The target is a thioredoxin family protein from Heliobacteriaceae.

Target sequence: MDLLRSSSFDKVIANHDVYVVKFYTNWCPDCIRTEKGFRELASAYGDKARFGTVDAEEAASLAQNHGVRGIPTVIVFRQGKEIKRLLSKDAKTKEQIDDFLQQVLI

Starting nanobody, numbered sequentially along the chain: QVQLQESGGGLVQPGGSLRLSCAASGFTDDYSYDSWVRQAPGEGREWVSSISLGDGTIYYADSVKGRFTIARDNVKNTLYLLMDSLKSDDTAVYYCARGWIRLFKESWGQGTQVTVSS

Co-folded model of the target and the binder:
């Protein structure tokens, strides 16, 4: 699972068929609760997508340019283009993120 | 600009109790959560507990569940951490933090030392 920086984000996303990104901050309660679960999902879906994370505090302009208004936010890209996102109100548990990934990836 | 000041740390025997306080001053509006985070010497920061402003939901790390209680006094603008059944593993500097989710920002206090002597 990749840690994405502002400088490499566009190149990394464009170089994969399907890419899943979680925007987070280190100490947001919902981000802490979903951290382990997202790593587990990255392993479980590794044959269908590449997974990465963005620290929205470090990369605030990147998060803002993608319209991220809450954390965590999960965005799925296909060939560099966003196809779906899961908003923070619906991304509070591993199960919610898993349900979203099933709908988008399978 | 917010300023956060922790107090209430000290030396305590195993099994003892302490109450930590974090007084907030300056700009304190529209924040999203308050947290306690600790750091033992030579270690990384470890999240302890949080309380969300909106719905008041309280979260604890597994290592402190049933022993620690987070509380907030909105009149005094003060965050508390009530620590019971203290262990040597709880020895650390304890920081309070306040987060603004929409701004992707956090502010931190200077910390207060808690030492649990064996």
């Amino acid at each position: 699972m990749d840690l994405l920086r502002s400088s490499s984000f566009d190149k990394v996303i464009a170089n994969h068929d399907v890419y899943v990104v979680k925007f987070y901050t280190n100490w947001c309660p919902d981000c802490i609760r979903t951290e382990k679960g997202f790593r587990e999902l990255a392993s479980a879906y590794g044959d269908k997508a590449r997974f990465g994370t963005v620290d929205a505090e470090e990369a605030a302009s990147l998060a803002q340019n993608h319209g991220v208004r809450g954390i965590p936010t999960v965005i799925v890209f296909r060939q560099g283009k966003e196809i779906k996102r899961l908003l923070s109100k619906d991304a509070k548990t591993k199960e919610q993120i898993d349900d979203f990934l099933q709908q988008v990836l399978i | 600009q917010v300023q956060l000041q922790e107090s209430g740390g000290g030396l305590v025997q195993p099994g003892g109790s302490l109450r930590l306080s974090c007084a907030a001053s300056g700009f304190t509006d529209d924040y999203s959560y308050d947290s306690w985070v600790r750091q033992a010497p030579g270690e990384g920061r470890e999240w302890v507990s949080s309380i969300s402003l909106g719905d008041g939901t309280i979260y604890y790390a597994d290592s402190v569940k049933g022993r620690f209680t987070i509380a907030r006094d909105n009149v005094k603008n003060t965050l508390y951490l009530l620590m019971d059944s203290l262990k040597s593993d709880d020895t650390a500097v304890y920081y309070c933090a306040r987060g603004w989710i929409r701004l992707f920002k956090e502010s931190w206090g200077q910390g207060t030392q808690v030492t649990v002597s064996s």

Every structure and outcome described here is a prediction, and none comes from a measurement.

The first mutant, Y33->L + Y59->L, replaces two binder tyrosines. Y33 in CDR1 rests against the target's W27, C28 and P29, and Y59 in CDR2 against its P29 and R33. The mutant underperforms the starting design in silico, and its position on the target is uncertain. Aromatic rings often stack well against proline, so leucine may be a poorer partner for P29, though either mutation could be responsible.

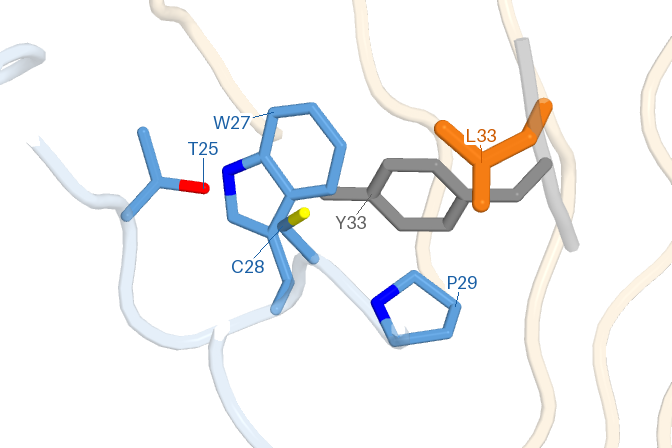
Y33->L, with the old side chain in gray, the new one in orange and target residues T25, W27, C28 and P29 in blue. Here and below, any dashes link polar atoms that lie close in one sampled model; a bond that most other predictions lack is treated as absent in the text.

In S50->G + F104->I, the CDR2 serine touches the target's P29, while the CDR3 phenylalanine lies among its A56, A60, A63, V68 and I71. This pair also underperforms the start, with no dependable model of the complex. Isoleucine may cover that hydrophobic patch less fully than a ring does, and glycine leaves no side chain to meet P29.

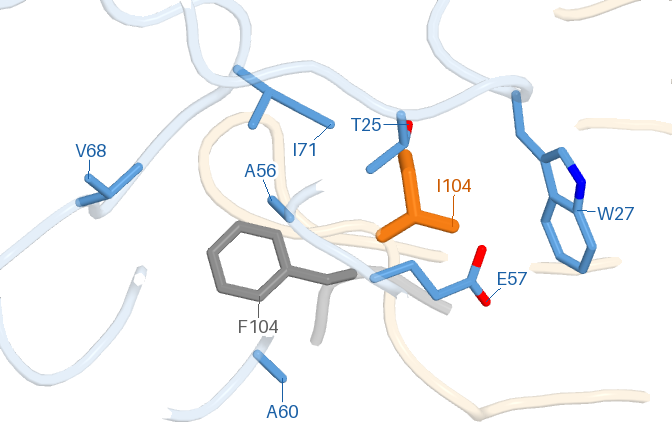
F104->I beside target residues including A56, A60, V68 and I71.

S50->L changes only the binder serine next to the target's P29. In silico it underperforms the starting design, and its contacts cannot be read reliably. A hydrophobic side chain is a reasonable neighbor for proline, but leucine may need more room than this spot offers.

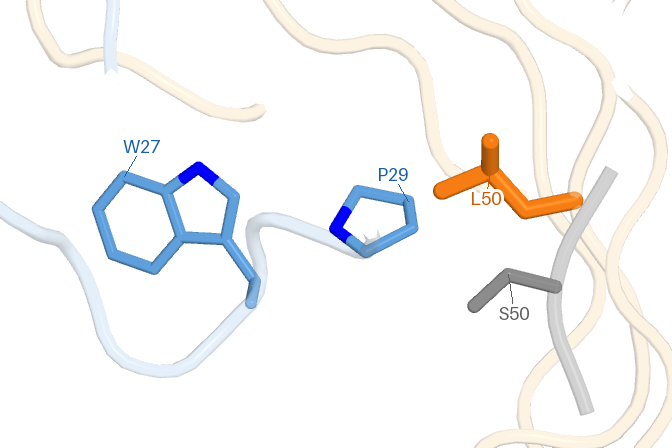
S50->L with the target's W27 and P29.

Y33->I + Y59->E returns to the binder tyrosines around the target's P29, of which Y59 also reaches R33. The starting design outperforms this mutant, which finds no clear docking position. Glutamate could in principle pair with R33, but any such attraction apparently fails to make up for losing both rings.

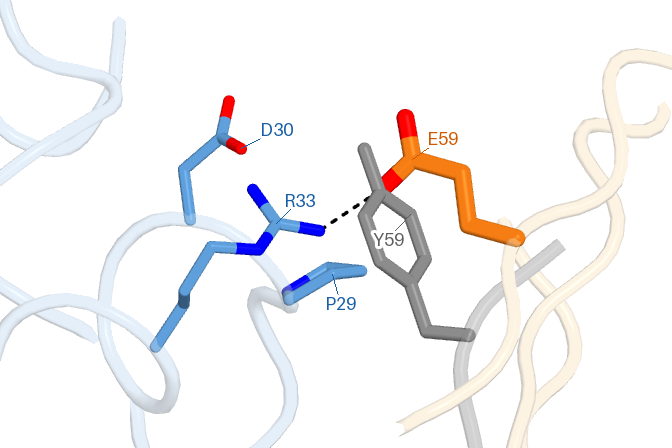
Y59->E near target residues P29, D30 and R33.

S50->T + I101->E adds a methyl group beside the target's P29 and puts a charge in CDR3, where I101 leans on the target's G70 and I71. The result underperforms the start and yields no trustworthy placement. Burying a carboxylate against a nonpolar surface is usually costly, although crowding by threonine could also contribute.

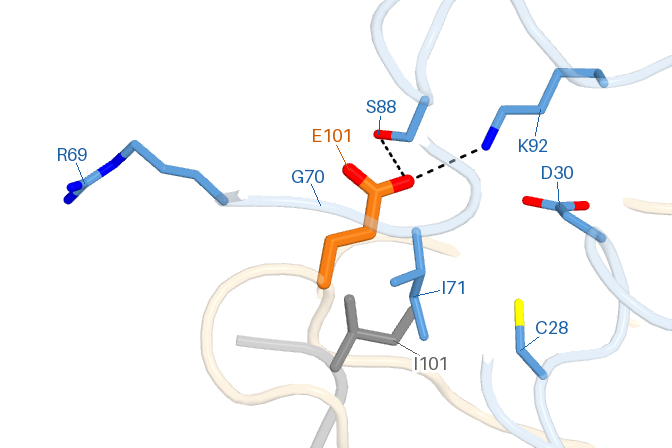
I101->E among target residues including D30, R69, G70 and I71.

K105->H + E106->K alters neighboring CDR3 residues. K105 only grazes the target's E57, while E106 contacts its W27 and sits close to the like charge of E57. In silico the mutant underperforms the starting design, with its binding geometry unresolved. Reversing the charge at 106 might be expected to ease repulsion, so the starting contacts do not explain the result.

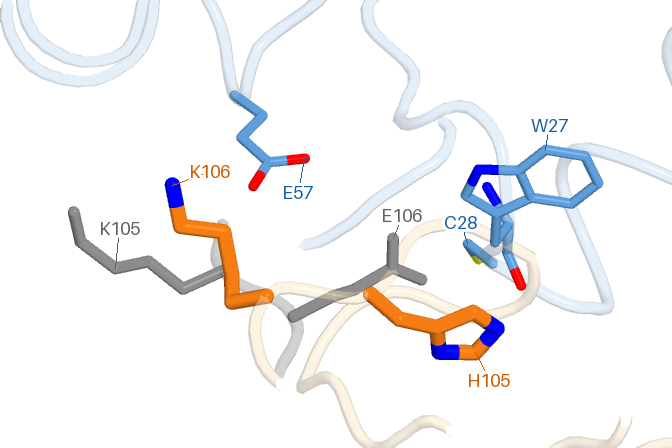
K105->H + E106->K laid onto the earlier design's pose, with target residues W27, C28 and E57.

F104->D acts on the CDR3 ring that meets the target's A56, A60, A63, V68 and I71. It underperforms the start, and no convincing complex emerges. As a single mutation, it ties the loss to position 104. A short, charged aspartate probably gives up the hydrophobic contact and gains little from these nonpolar side chains in return for shedding water.

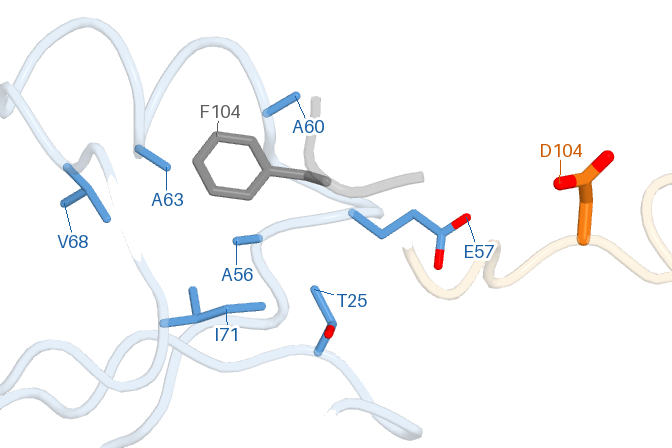
F104->D overlaid on the earlier design's pose, with target residues including A56, A60, A63, V68 and I71.

With S50->F, an aromatic ring replaces the CDR2 serine touching the target's P29. The starting design outperforms it in silico, and the mutant's orientation is unclear. The binder's Y33 and Y59 already flank that proline, so another ring may crowd them.

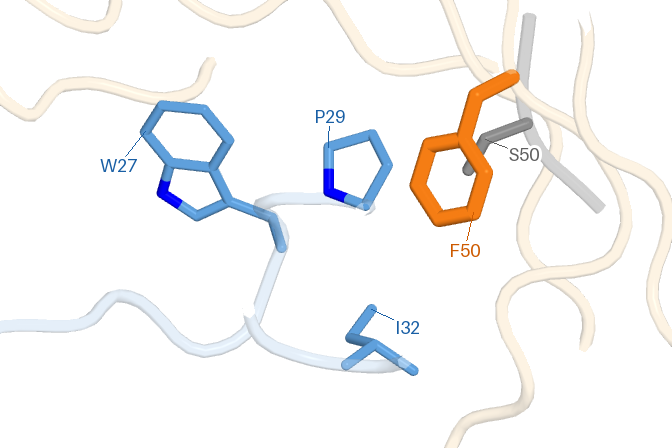
S50->F alongside the target's W27, P29 and I32.

I101->V + F104->L trims two hydrophobic CDR3 residues, the first touching the target's G70 and I71 and the second its patch around A63 and V68. The pair underperforms the start and cannot be placed with confidence. Loss of the phenylalanine ring is a plausible cause, in keeping with the earlier mutants at 104, but this comparison cannot separate the two mutations.

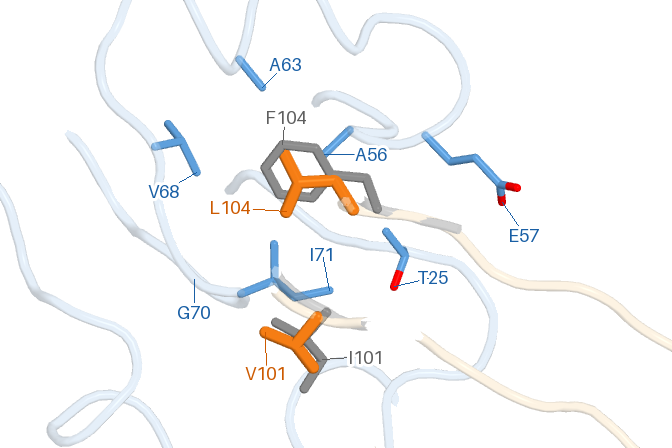
I101->V + F104->L with target residues including A56, A63, V68, G70 and I71.

Y33->H puts a different ring at the CDR1 position that contacts the target's W27, C28 and P29. In silico, histidine underperforms the starting tyrosine and leaves the interface poorly defined. Aromatic character alone seems insufficient here, perhaps because histidine is smaller and more polar.

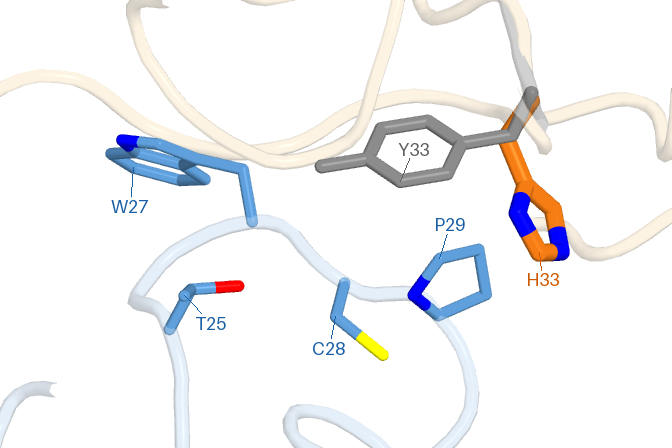
Y33->H set onto the earlier design's pose, with target residues T25, W27, C28 and P29.

S50->M brings a flexible, unbranched side chain to the CDR2 position beside the target's P29. It too underperforms the starting design, without a reliable set of contacts. Since leucine, phenylalanine and methionine differ in shape, their shared bulk or the loss of the serine hydroxyl is the likelier problem.

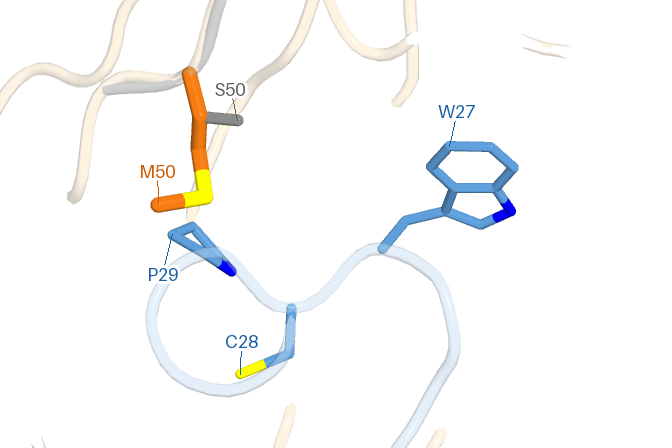
S50->M laid onto the earlier design's pose, next to the target's W27, C28 and P29.

I101->V + L103->T shortens the CDR3 residue on the target's G70 and I71 and replaces a nearby leucine that has no lasting target contact. This mutant outperforms the start in silico and becomes the best design so far, so both mutations are carried forward. V101 keeps the contact with I71, and T103 still makes no steady contact. The contacts do not explain the gain, though threonine may suit an exposed loop position better than leucine. Valine is evidently acceptable at 101, which points toward F104->L as the liability in the earlier pair.

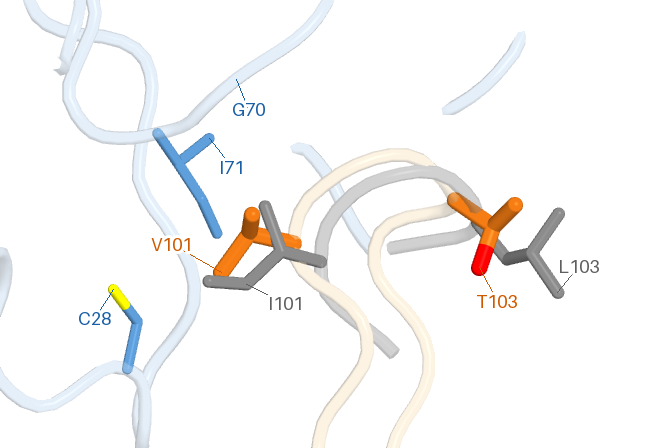
I101->V + L103->T with target residues C28, G70 and I71.

V101->H replaces the newly installed valine, which touches the target's I71. It underperforms the best design so far by a wide margin, and the predicted complex becomes unreliable. A larger, polar ring probably fits poorly where a compact hydrophobic side chain sits comfortably.

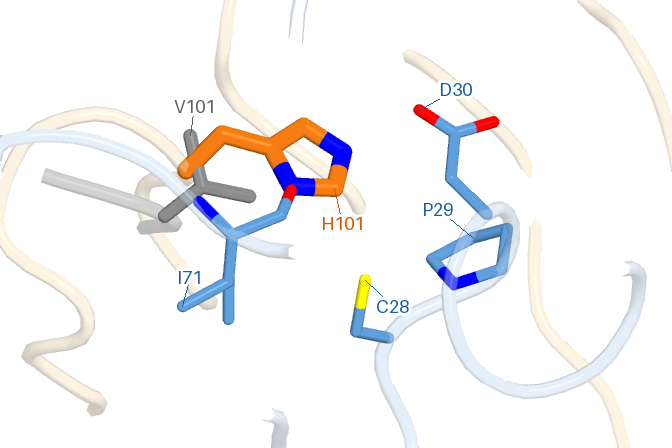
V101->H near the target's C28, P29, D30 and I71.

I58->T + E106->Q combines a CDR2 position that makes no steady target contact with the CDR3 glutamate lying against the target's W27 and near its E57. In silico the pair outperforms the best design so far, and both mutations are kept. T58 likewise has no steady contact, while Q106 remains against W27. The binder's V101 now reaches W27 and G70, and F104 reaches T25, whereas Y33 leaves C28 and framework residues V37 and R45 leave W27. Glutamine preserves the shape of glutamate without its charge, so relief of repulsion from E57 is a likely reason, though a contribution from T58 cannot be excluded.

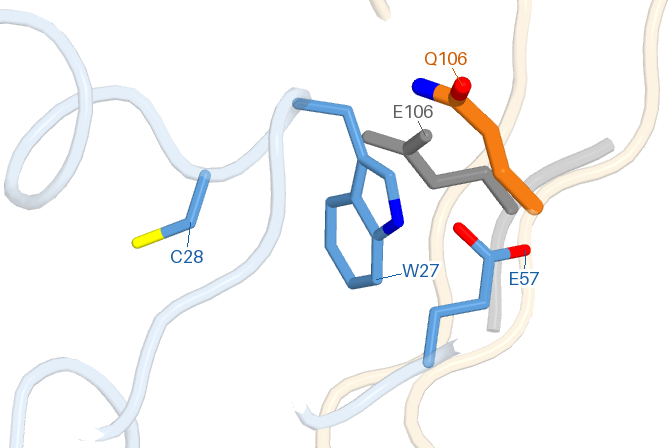
E106->Q with target residues W27, C28 and E57.

V101->I + F104->I places isoleucine at two CDR3 positions. At this stage V101 touches the target's W27, G70 and I71, and F104 its T25, A56, E57, A60, A63, V68 and I71. The mutant heavily underperforms the best design so far and has no well-defined placement. Every replacement of F104 up to here has accompanied a loss, suggesting that its broad ring matters, but undoing the valine may add to the cost.

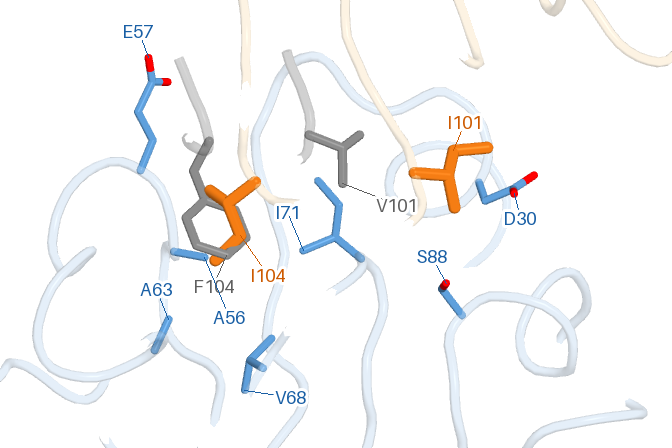
V101->I + F104->I among target residues including A56, E57, A63, V68 and I71.

W100->E exchanges a large CDR3 aromatic, which only brushes the target's W27, for an acidic side chain. It greatly outperforms the best design so far in silico and is carried forward. E100 itself has just as little contact with W27, and the changes appear nearby. The backbone of the binder's F104 gains a hydrogen bond to W27, and K105 gains one to the backbone of the target's E57, while V101 lets go of G70 and I71. Removing the bulky tryptophan may allow CDR3 to settle into a shape that forms these bonds. A residue with little contact of its own can thus matter through its neighbors.

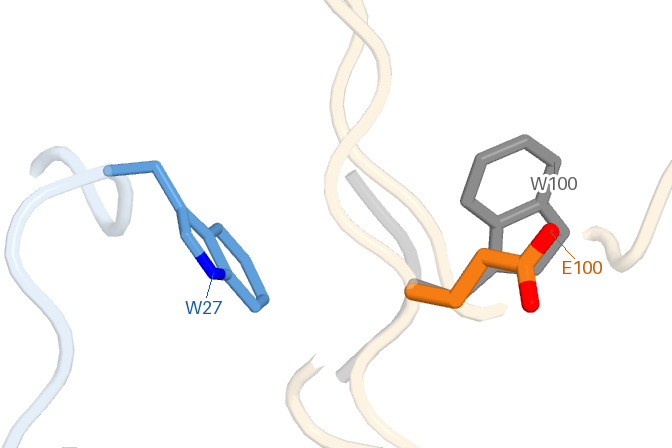
W100->E beside the target's W27.

G99->R + T103->V changes two CDR3 residues in marginal contact with the target, G99 at W27 and T103 at A60. The best design so far outperforms this mutant by a large margin, and no clear binding mode is predicted. Arginine may be too large for a position where the loop relies on glycine, although valine also removes the hydroxyl at 103.

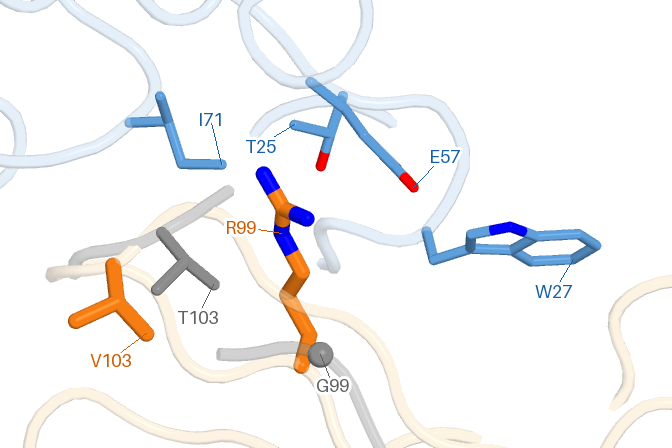
G99->R + T103->V with target residues T25, W27, E57 and I71.

G99->P alters only that glycine, which lightly touches the target's W27. In silico it sharply underperforms the best design so far. P99 makes no steady target contact, and the nanobody shifts. Its V37 and R45 return to W27 and K105 leans on E57, but V101 loses W27, and F104 loses both its backbone hydrogen bond to W27 and its contact with A60. Proline restricts the backbone, so the loop probably needs the flexibility or small size of glycine.

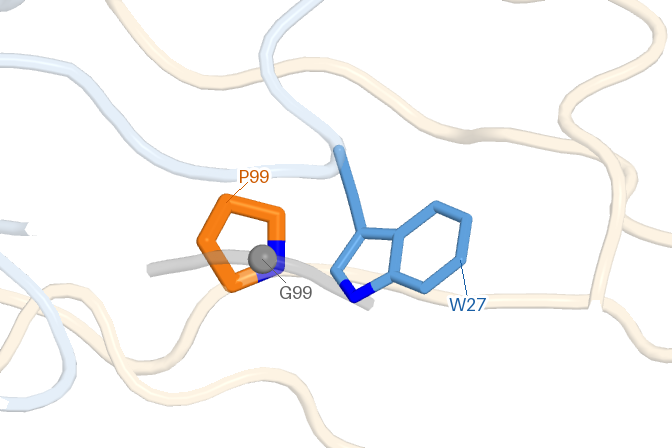
G99->P next to the target's W27.

S50->R puts a long, charged side chain at the CDR2 position touching the target's P29. The mutant underperforms the best design so far in silico. R50 lies against W27 and P29 and forms a hydrogen bond to the W27 backbone, and the binder's Y31, Y33 and V101 pick up the target's G70, W27 and I71, respectively. However, framework residue W47 loses the target's I32, and F104 loses its backbone hydrogen bond to W27. Making room for arginine seems to disturb interactions worth more than those it adds.

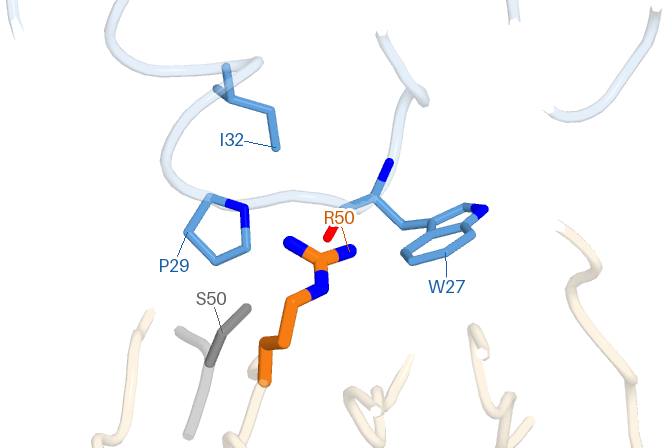
S50->R with target residues W27, P29 and I32.

The best design overall carries I58->T + W100->E + I101->V + L103->T + E106->Q. It far outperforms the start in silico, and its interface is predicted with confidence.

Final sequence: QVQLQESGGGLVQPGGSLRLSCAASGFTDDYSYDSWVRQAPGEGREWVSSISLGDGTTYYADSVKGRFTIARDNVKNTLYLLMDSLKSDDTAVYYCARGEVRTFKQSWGQGTQVTVSS

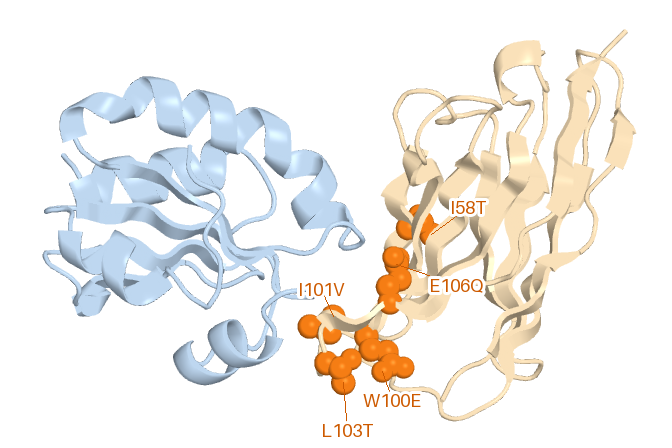
The whole final complex, with the target in pale blue, the binder in pale orange and the side chains that differ from the start as orange spheres.

The predictions favor a binder that covers the target's W27 and P29 along with the neighboring hydrophobic patch. In CDR3, that means phenylalanine at 104, with contacts to the target's T25, A56, A60, A63, V68 and I71 and a backbone hydrogen bond to W27. A compact hydrophobic valine at 101 and a neutral glutamine at 106 rest against W27, though each arrives together with another mutation. The target's E57 is held by hydrogen bonds from K105 to its backbone and from the backbone of Q106. Around the target's P29, the preferred arrangement is tyrosine at binder positions 33 and 59 with a small serine at 50. The binder's W47 adds a contact with the target's I32, and Y31 a hydrogen bond to the backbone of its R69.

Behind these contacts, the predictions favor glycine at binder position 99 and, strongly, glutamate over tryptophan at 100. Threonines at 58 and 103 are compatible, but their separate value is untested. For predicted binding, the changes to avoid are bulk at 50, histidine at 33, a polar ring at 101, proline at 99 and aspartate at 104. On the less direct evidence of paired mutations, the same goes for aliphatic replacements of Y33, Y59 or F104, an acid at 59 or 101, and arginine at 99.